# Designing a minibinder against ThiS

The target is ThiS from Streptomyces, a small sulfur carrier protein of thiamine biosynthesis.

Target sequence: MNVPLNVPPVNTPAADAPPAAGPQVRVSVNGEPRGIAPGTTLDVLVTGFTSAPSGVAAAVNETVVPRGFWPRTALADGDRVEILTAVQGG

Starting binder, 85 residues: SPLYFLIRFKGFVVGIWADEKDDYTGNPVNIDLKELSKEVKKRVKKIKGKDKTIKFTYTDKDGKIVDVEIEWKNNRPKVILEINQ

Folding the sequences together gives this model.
């Protein structure tokens, strides 16, 4: 059970206060613009895009990223991400 | 490690294929990608470790044309297939 993150320990605004129109990393996902928090990794982006448990592939800037590397692949401003799911019986 | 193709049709990414099953969407095009992978592997062997890009045209048995770009970078081959017809 986690401590609520919106309860600040001191007199500063909570670190998880509503995101202002501050710095965002701008990427595209399958050709559609999307703003993401700095430091977002590919595994987080994929999880937000699809709930498919398998048959998912991803590429960043035309380079395929194997699934084992998704958590270590940080996204940068201007990155072009392709997320593809297999549609097959099997 | 598997060889991956990023497959584009008329400039749009339509698939990712691997010659060993992992992290792929299957074969989204009517082209024998396994046979093409043999030709790609020959060329990868010649540029491995040299940080080079090569491009060639592959024509399958049905006359379908695939433009192939291979870049050896970061100790990995990056392969893009472009299909316009």
């Amino acid at each position: 059970m986690n401590v609520p993150l919106n309860v600040p320990p001191v007199n500063t605004p909570a670190a998880d206060a509503p995101p202002a129109a501050g710095p965002q990393v701008r990427v595209s996902v399958n050709g559609e613009p999307r703003g993401i928090a700095p430091g977002t990794t590919l595994d987080v982006l994929v999880t937000g895009f699809t709930s498919a448990p398998s048959g998912v592939a991803a590429a960043v800037n035309e380079t395929v990223v194997p699934r084992g590397f998704w958590p270590r692949t940080a996204l940068a401003d201007g990155d072009r991400v392709e997320i593809l799911t297999a549609v097959q019986g099997g | 490690s598997p060889l991956y193709f990023l497959i584009r049709f008329k400039g749009f990414v339509v698939g990712i294929w691997a010659d060993e099953k992992d992290d792929y969407t299957g074969n989204p095009v009517n082209i024998d990608l396994k046979e093409l992978s043999k030709e790609v592997k020959k060329r990868v062997k010649k540029i491995k470790g040299k940080d080079k890009t090569i491009k060639f045209t592959y024509t399958d048995k049905d006359g379908k044309i695939v433009d192939v770009e291979i870049e050896w970078k970061n100790n990995r081959p990056k392969v893009i297939l472009e299909i316009n017809q």

The site lies mostly on the target's strands and loops. It offers nonpolar side chains, including A57, A58, V64, P66 and L84, alongside the polar T63 and T85 and the acidic E62 and E82.

Each round makes one or two swaps in the parent, meaning the best design so far, and compares the result with it. Nothing here is measured: structures and binding outcomes alike are computational predictions.

## Round 1: L6F and R76M

Is the variant with L6F and R76M predicted to be better, worse or tied? Far worse.

In the parent, L6 on strand 1 rests against target E62, and R76 on strand 6 hydrogen-bonds to the backbone of target V64. The variant has no reliable bound pose. Phenylalanine adds bulk and methionine cannot donate that hydrogen bond, so either swap could be responsible.

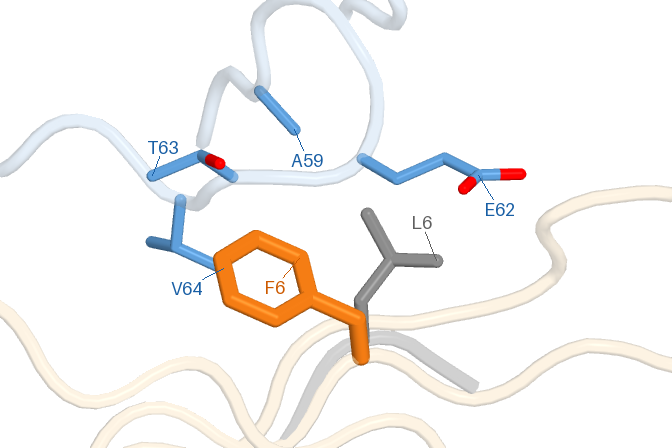
L6F laid onto the parent's pose near target E62 and V64, with the old side chain gray, the new one orange and target residues blue. Only one of the repeated predictions is pictured each time, with dashes for its possible hydrogen bonds; only those that persist from model to model count as bonds in the text.

## Round 2: Y24W and I80R

Do Y24W and I80R tighten or loosen the modelled complex? They loosen it.

On strand 3, Y24 grazes target G55, A57 and A86, whereas tryptophan settles against A57. On strand 6, arginine keeps the contact I80 makes with target E62, but the binder's K78 loses its own. Two positive side chains may be competing for one spot, though the swaps cannot be judged separately.

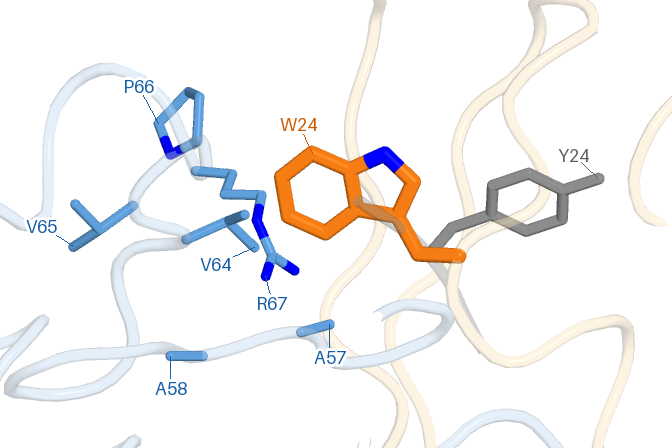
Y24W, with target A57, A58 and V64 through R67.

## Round 3: T25I

Is predicted binding gained or reduced with T25I? Gained.

Threonine at this strand 3 position contacts only target L84. Isoleucine keeps that contact and also reaches target G55, V56, A57 and T85. Replacing a hydroxyl with an ethyl group probably lets it cover this largely nonpolar patch. T25I is carried forward.

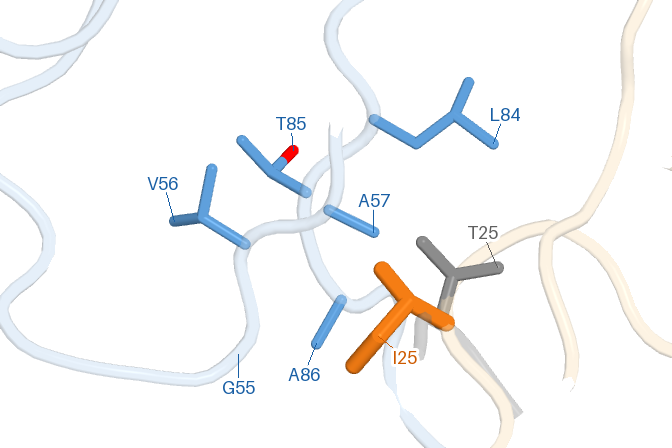
T25I among target G55, V56, A57, L84 and T85.

## Round 4: D22G

In what direction, if any, does D22G move predicted binding? Sharply downward.

D22, on strand 3, has no lasting contact with the target, yet the glycine variant cannot be placed with confidence. Contacts do not explain this. Glycine's flexibility may unsettle the strand that carries I25.

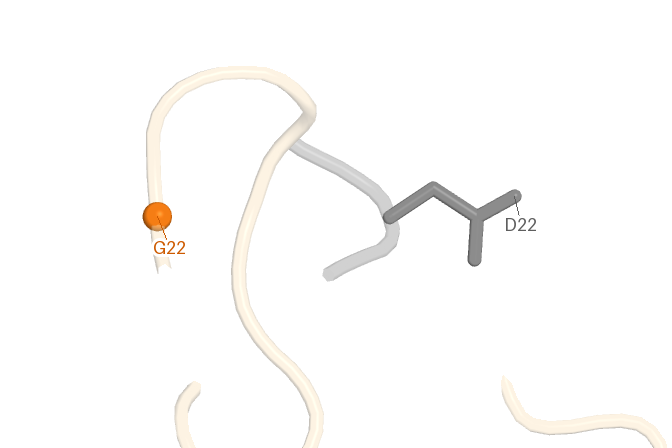
D22G laid onto the parent's pose, with no target residue close enough to draw.

## Round 5: K78R

Were the binder to carry K78R, how would it be expected to fare? Likely better than the parent.

Lysine on strand 6 simply lies against target E62. Arginine forms a salt bridge with it and also contacts target T63. Its longer reach and flat, charged tip plausibly suit the carboxylate better. K78R joins T25I in the parent.

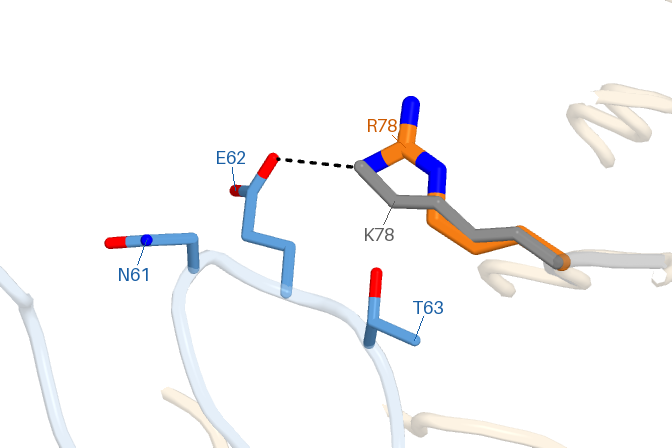
K78R beside target N61, E62 and T63.

## Round 6: I25L

Is I25L a help, a hindrance or neither for predicted binding? A large hindrance.

Leucine still meets target G55, V56, A57 and L84, but loses T85, while the binder's L6 loses target V64. Isoleucine and leucine are the same size, so shape is the likely cause: branching next to the backbone suits a strand and may fit this patch more closely.

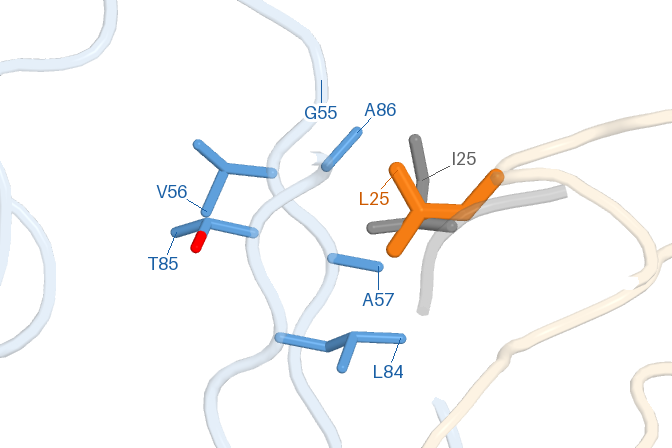
I25L among target G55, V56, A57, L84 and T85.

## Round 7: A18D

Better, worse or a tie: what is the prediction for A18D? A tie.

Neither alanine nor aspartate at this strand 2 position keeps steady contact with the target, which may be why the charge is tolerated. The parent stays as it is.

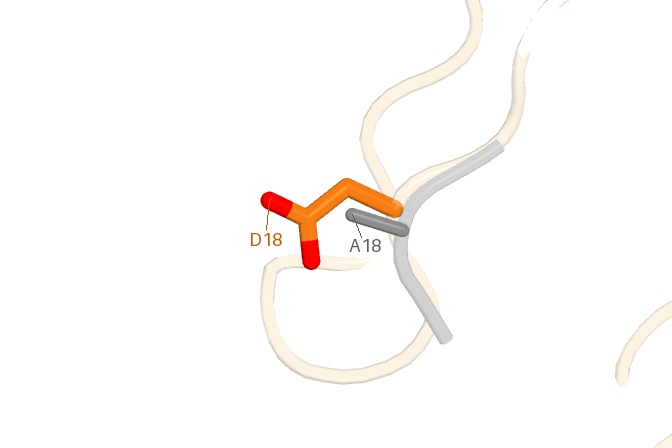
A18D, with no target residue close enough to draw.

## Round 8: R8Y

In the model, does R8Y tighten or loosen the complex? It loosens it greatly.

R8, on strand 1, forms a salt bridge with target E62. Tyrosine hydrogen-bonds to that glutamate and leans against it, while the binder's L6 trades target V64 for A59. A neutral hydrogen bond appears to be a poor substitute for paired charges here.

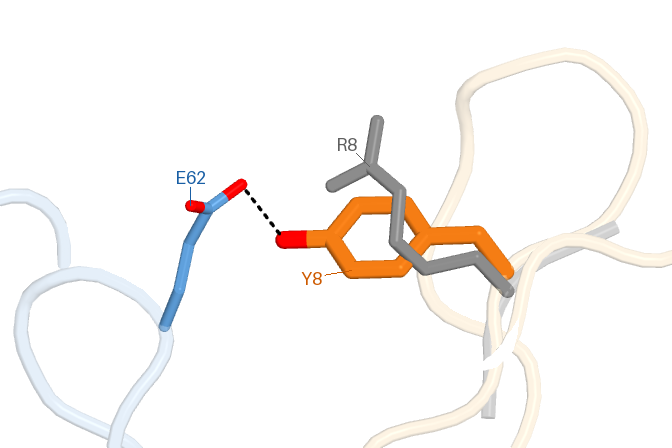
R8Y beside target E62.

## Round 9: Y4W

Does Y4W gain or lose computed binding? It loses.

Both rings, on strand 1, lie against target V64 and P66, so the contacts alone give no reason. The larger indole may fit that surface less neatly.

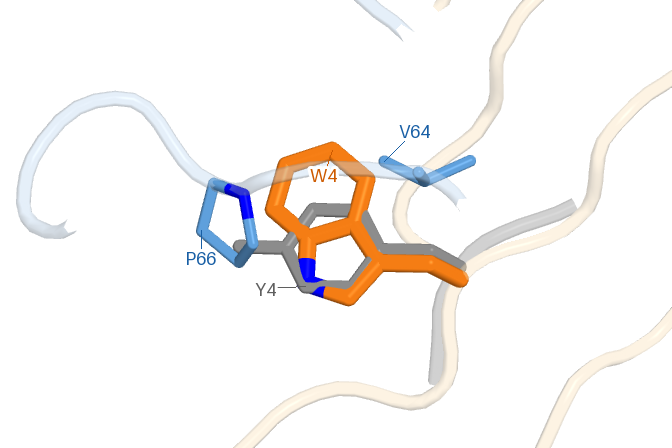
Y4W beside target V64 and P66.

## Round 10: G15V

Which way does G15V move predicted binding? Steeply downward.

G15, on strand 2, just brushes target L84, and with valine no dependable pose emerges. Having no side chain, glycine probably allows a close approach that valine obstructs.

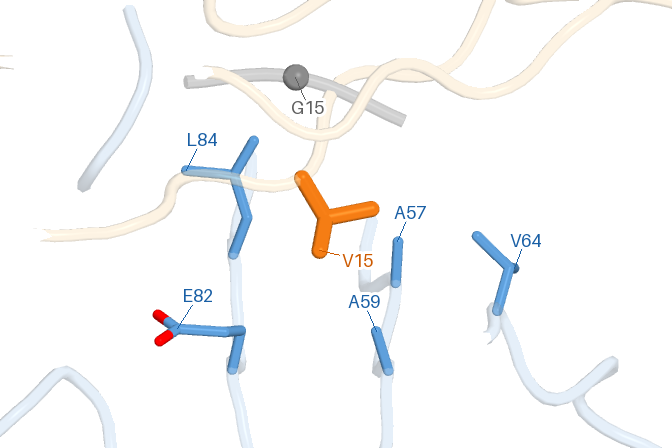
G15V near target A57, A59, V64, E82 and L84.

## Round 11: F9Y

How would a binder with F9Y fare in the model? Likely on par with the parent.

Although it neighbours the binder's R8 on strand 1, neither ring steadily engages the target. Side chains alternate faces along a strand, so the added hydroxyl probably points away from the site. The swap is not kept.

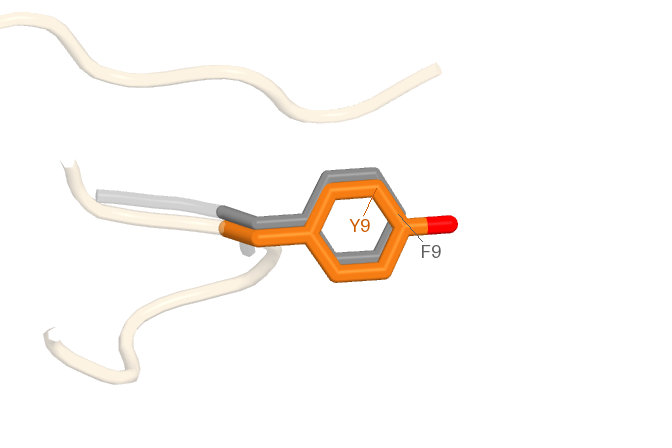
F9Y, with no target residue near enough to show.

## Round 12: G26H

What is the computed verdict on G26H: help, hindrance or neither? A serious hindrance.

G26 sits in a loop, skimming target T85 and V87. Histidine finds no stable contact, and the binder's I25 loses target G55 and A57, although R78 adds packing against target E62. The loop may need glycine's small size or flexibility to seat I25.

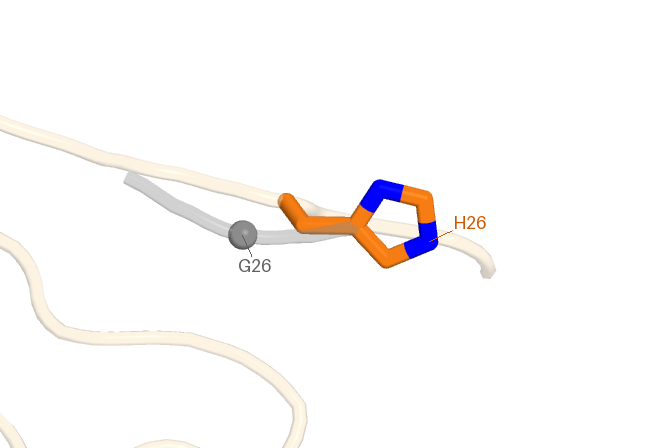
G26H, with the parent laid onto the variant's pose and no target residue near enough to show.

## Round 13: V13S and R78Y

Do V13S and R78Y together come out better, worse or tied in the prediction? Far worse.

In the parent, V13 on strand 2 rests on target E82 and L84, while R78 pairs with target E62 and touches T63. The variant yields no trustworthy pose. Serine gives up nonpolar surface and tyrosine gives up charge, and either loss could matter.

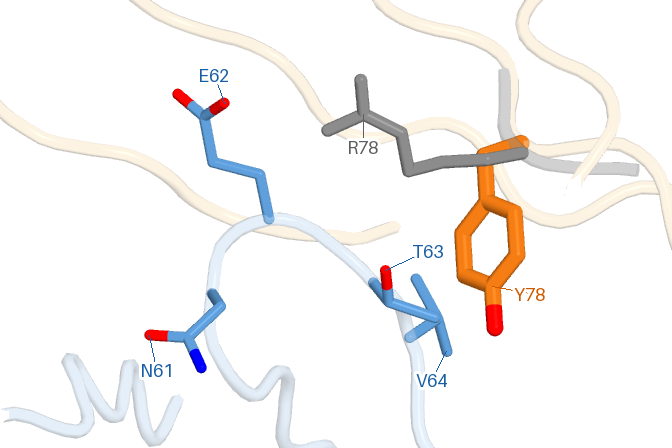
R78Y laid onto the parent's pose near target N61 through V64.

## Round 14: L6A

Does L6A make the modelled complex tighter or looser? Neither; it is about the same.

Leucine lies against target E62 and V64, which alanine scarcely reaches. Elsewhere, binder R8 adds packing against target E62, binder G11 makes a backbone hydrogen bond to target R80, and binder F12 meets target G31. These gains may offset the loss. The parent keeps L6.

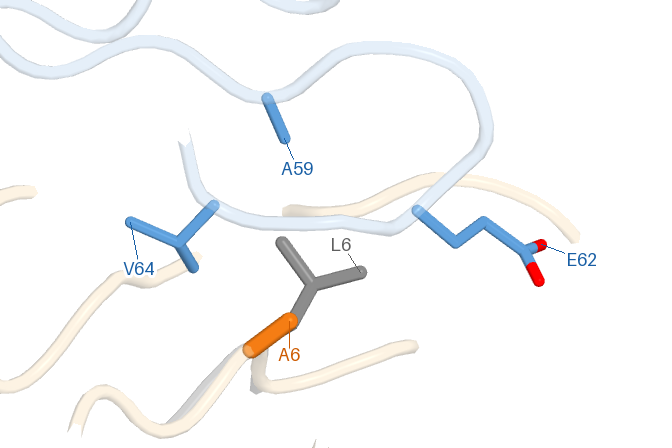
L6A near target A59, E62 and V64.

## Round 15: V13K

With V13K, is predicted binding gained or reduced? Greatly reduced.

Valine contacts target E82 and L84, and a lysine might seem a natural partner for the glutamate. Yet the model settles on no clear pose. The position seems to call for compact nonpolar packing more than for an opposite charge.

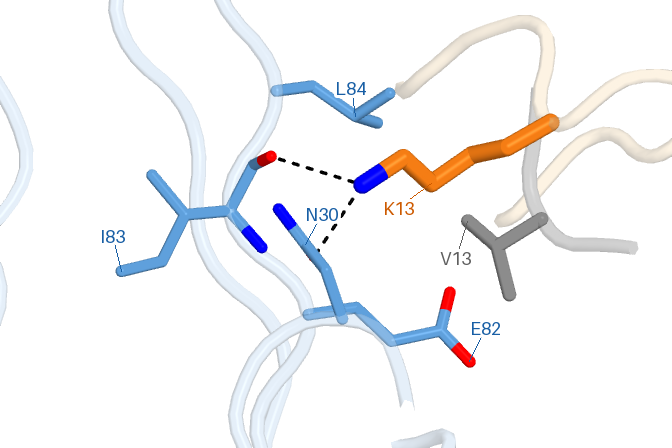
V13K near target N30, E82, I83 and L84.

## Round 16: Y4L and V13M

In what direction do Y4L and V13M take computed binding? Far downward.

The parent's Y4 covers target V64 and P66, and its V13 meets target E82 and L84. The variant's placement is uncertain. Both new side chains are nonpolar, so the lost ring, the lost compact branch or both may be at fault.

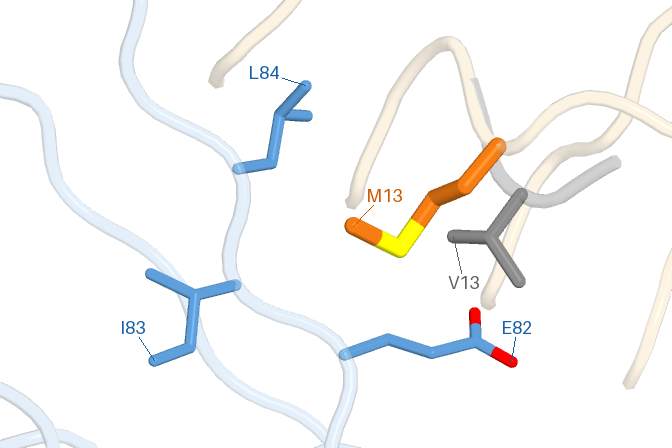
V13M near target E82, I83 and L84.

## Round 17: A18D and D23E

Were the binder to carry A18D and D23E, how would it compare in the model? Likely better than the parent.

Position 18 on strand 2 and position 23 on strand 3 make no steady target contact before or after, so contacts leave the gain unexplained. A18D alone ties with this same parent, which points to D23E or to the combination. Both swaps are carried forward.

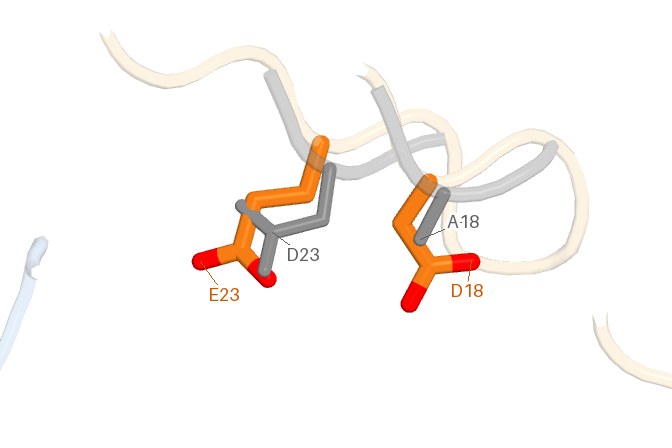
A18D and D23E, with no target residue close enough to draw.

## Round 18: I16Y

Is I16Y expected to help binding, hinder it or do neither? It is expected to hinder it severely.

I16, on strand 2, nestles among target A57, A58, V64 and L84. With tyrosine, no convincing pose is found. A long ring with a polar tip probably cannot fit this nonpolar patch.

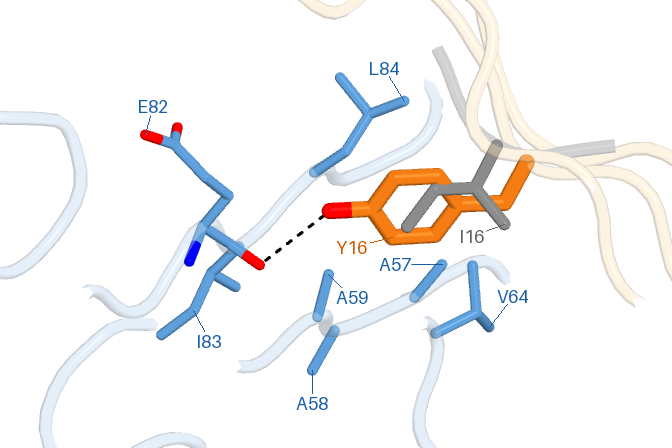
I16Y laid onto the parent's pose among target A57, A58, V64 and L84.

## Round 19: L6I and G26I

Is the predicted result for L6I with G26I better, worse or a tie? Far worse.

The parent's L6 contacts target E62 and V64, and its G26 lightly touches target T85 and V87. The variant cannot be placed reliably. Since position 6 tolerates alanine and position 26 fares badly with histidine, G26I is the likelier cause, but neither swap is tested alone.

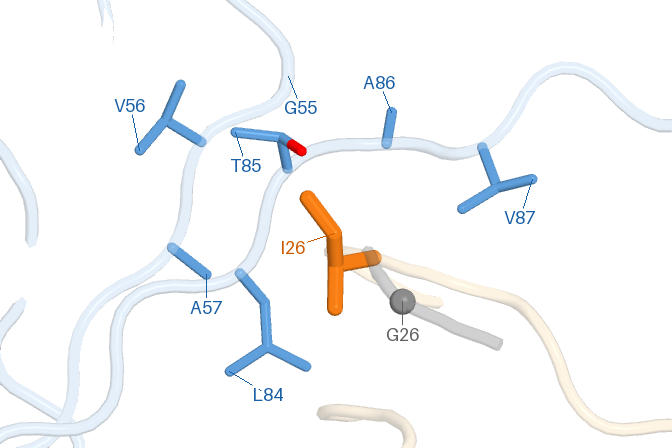
G26I laid onto the parent's pose near target G55 through A57 and L84 through V87.

## What ThiS wants from a binder

The best design of the series carries A18D, D23E, T25I and K78R. It is predicted to bind far better than the start, with a confidently modelled interface.

Its sequence: SPLYFLIRFKGFVVGIWDDEKDEYIGNPVNIDLKELSKEVKKRVKKIKGKDKTIKFTYTDKDGKIVDVEIEWKNNRPRVILEINQ

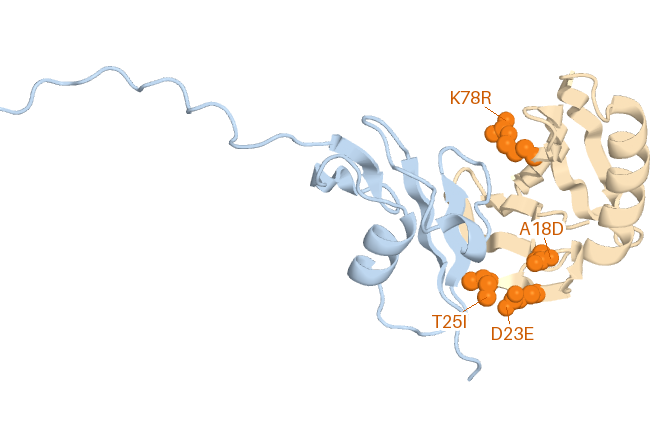
The whole final complex, with the target pale blue, the binder pale orange and side chains that differ from the start as orange spheres.

The predictions favor branched nonpolar side chains against the target's strands: I16 on target A57, A58, V64 and L84, I25 across target G55 through A57, L84 and T85, and a compact V13 against target E82. Over target V64 and P66, they prefer tyrosine to tryptophan at binder position 4.

Around target E62, they favor salt bridges from arginines at binder positions 8 and 78, with L6 and I80 packed alongside, though alanine serves about as well at 6. Away from steady contact, they favor the binder's D18 and E23 together.

They argue against replacing the binder's G15 or G26 with bulkier residues, and against glycine at 22, lysine at 13, or tyrosine at 8 or 16. Even leucine at 25 carries a large predicted cost, which suggests that this target asks for a particular shape as well as nonpolar surface.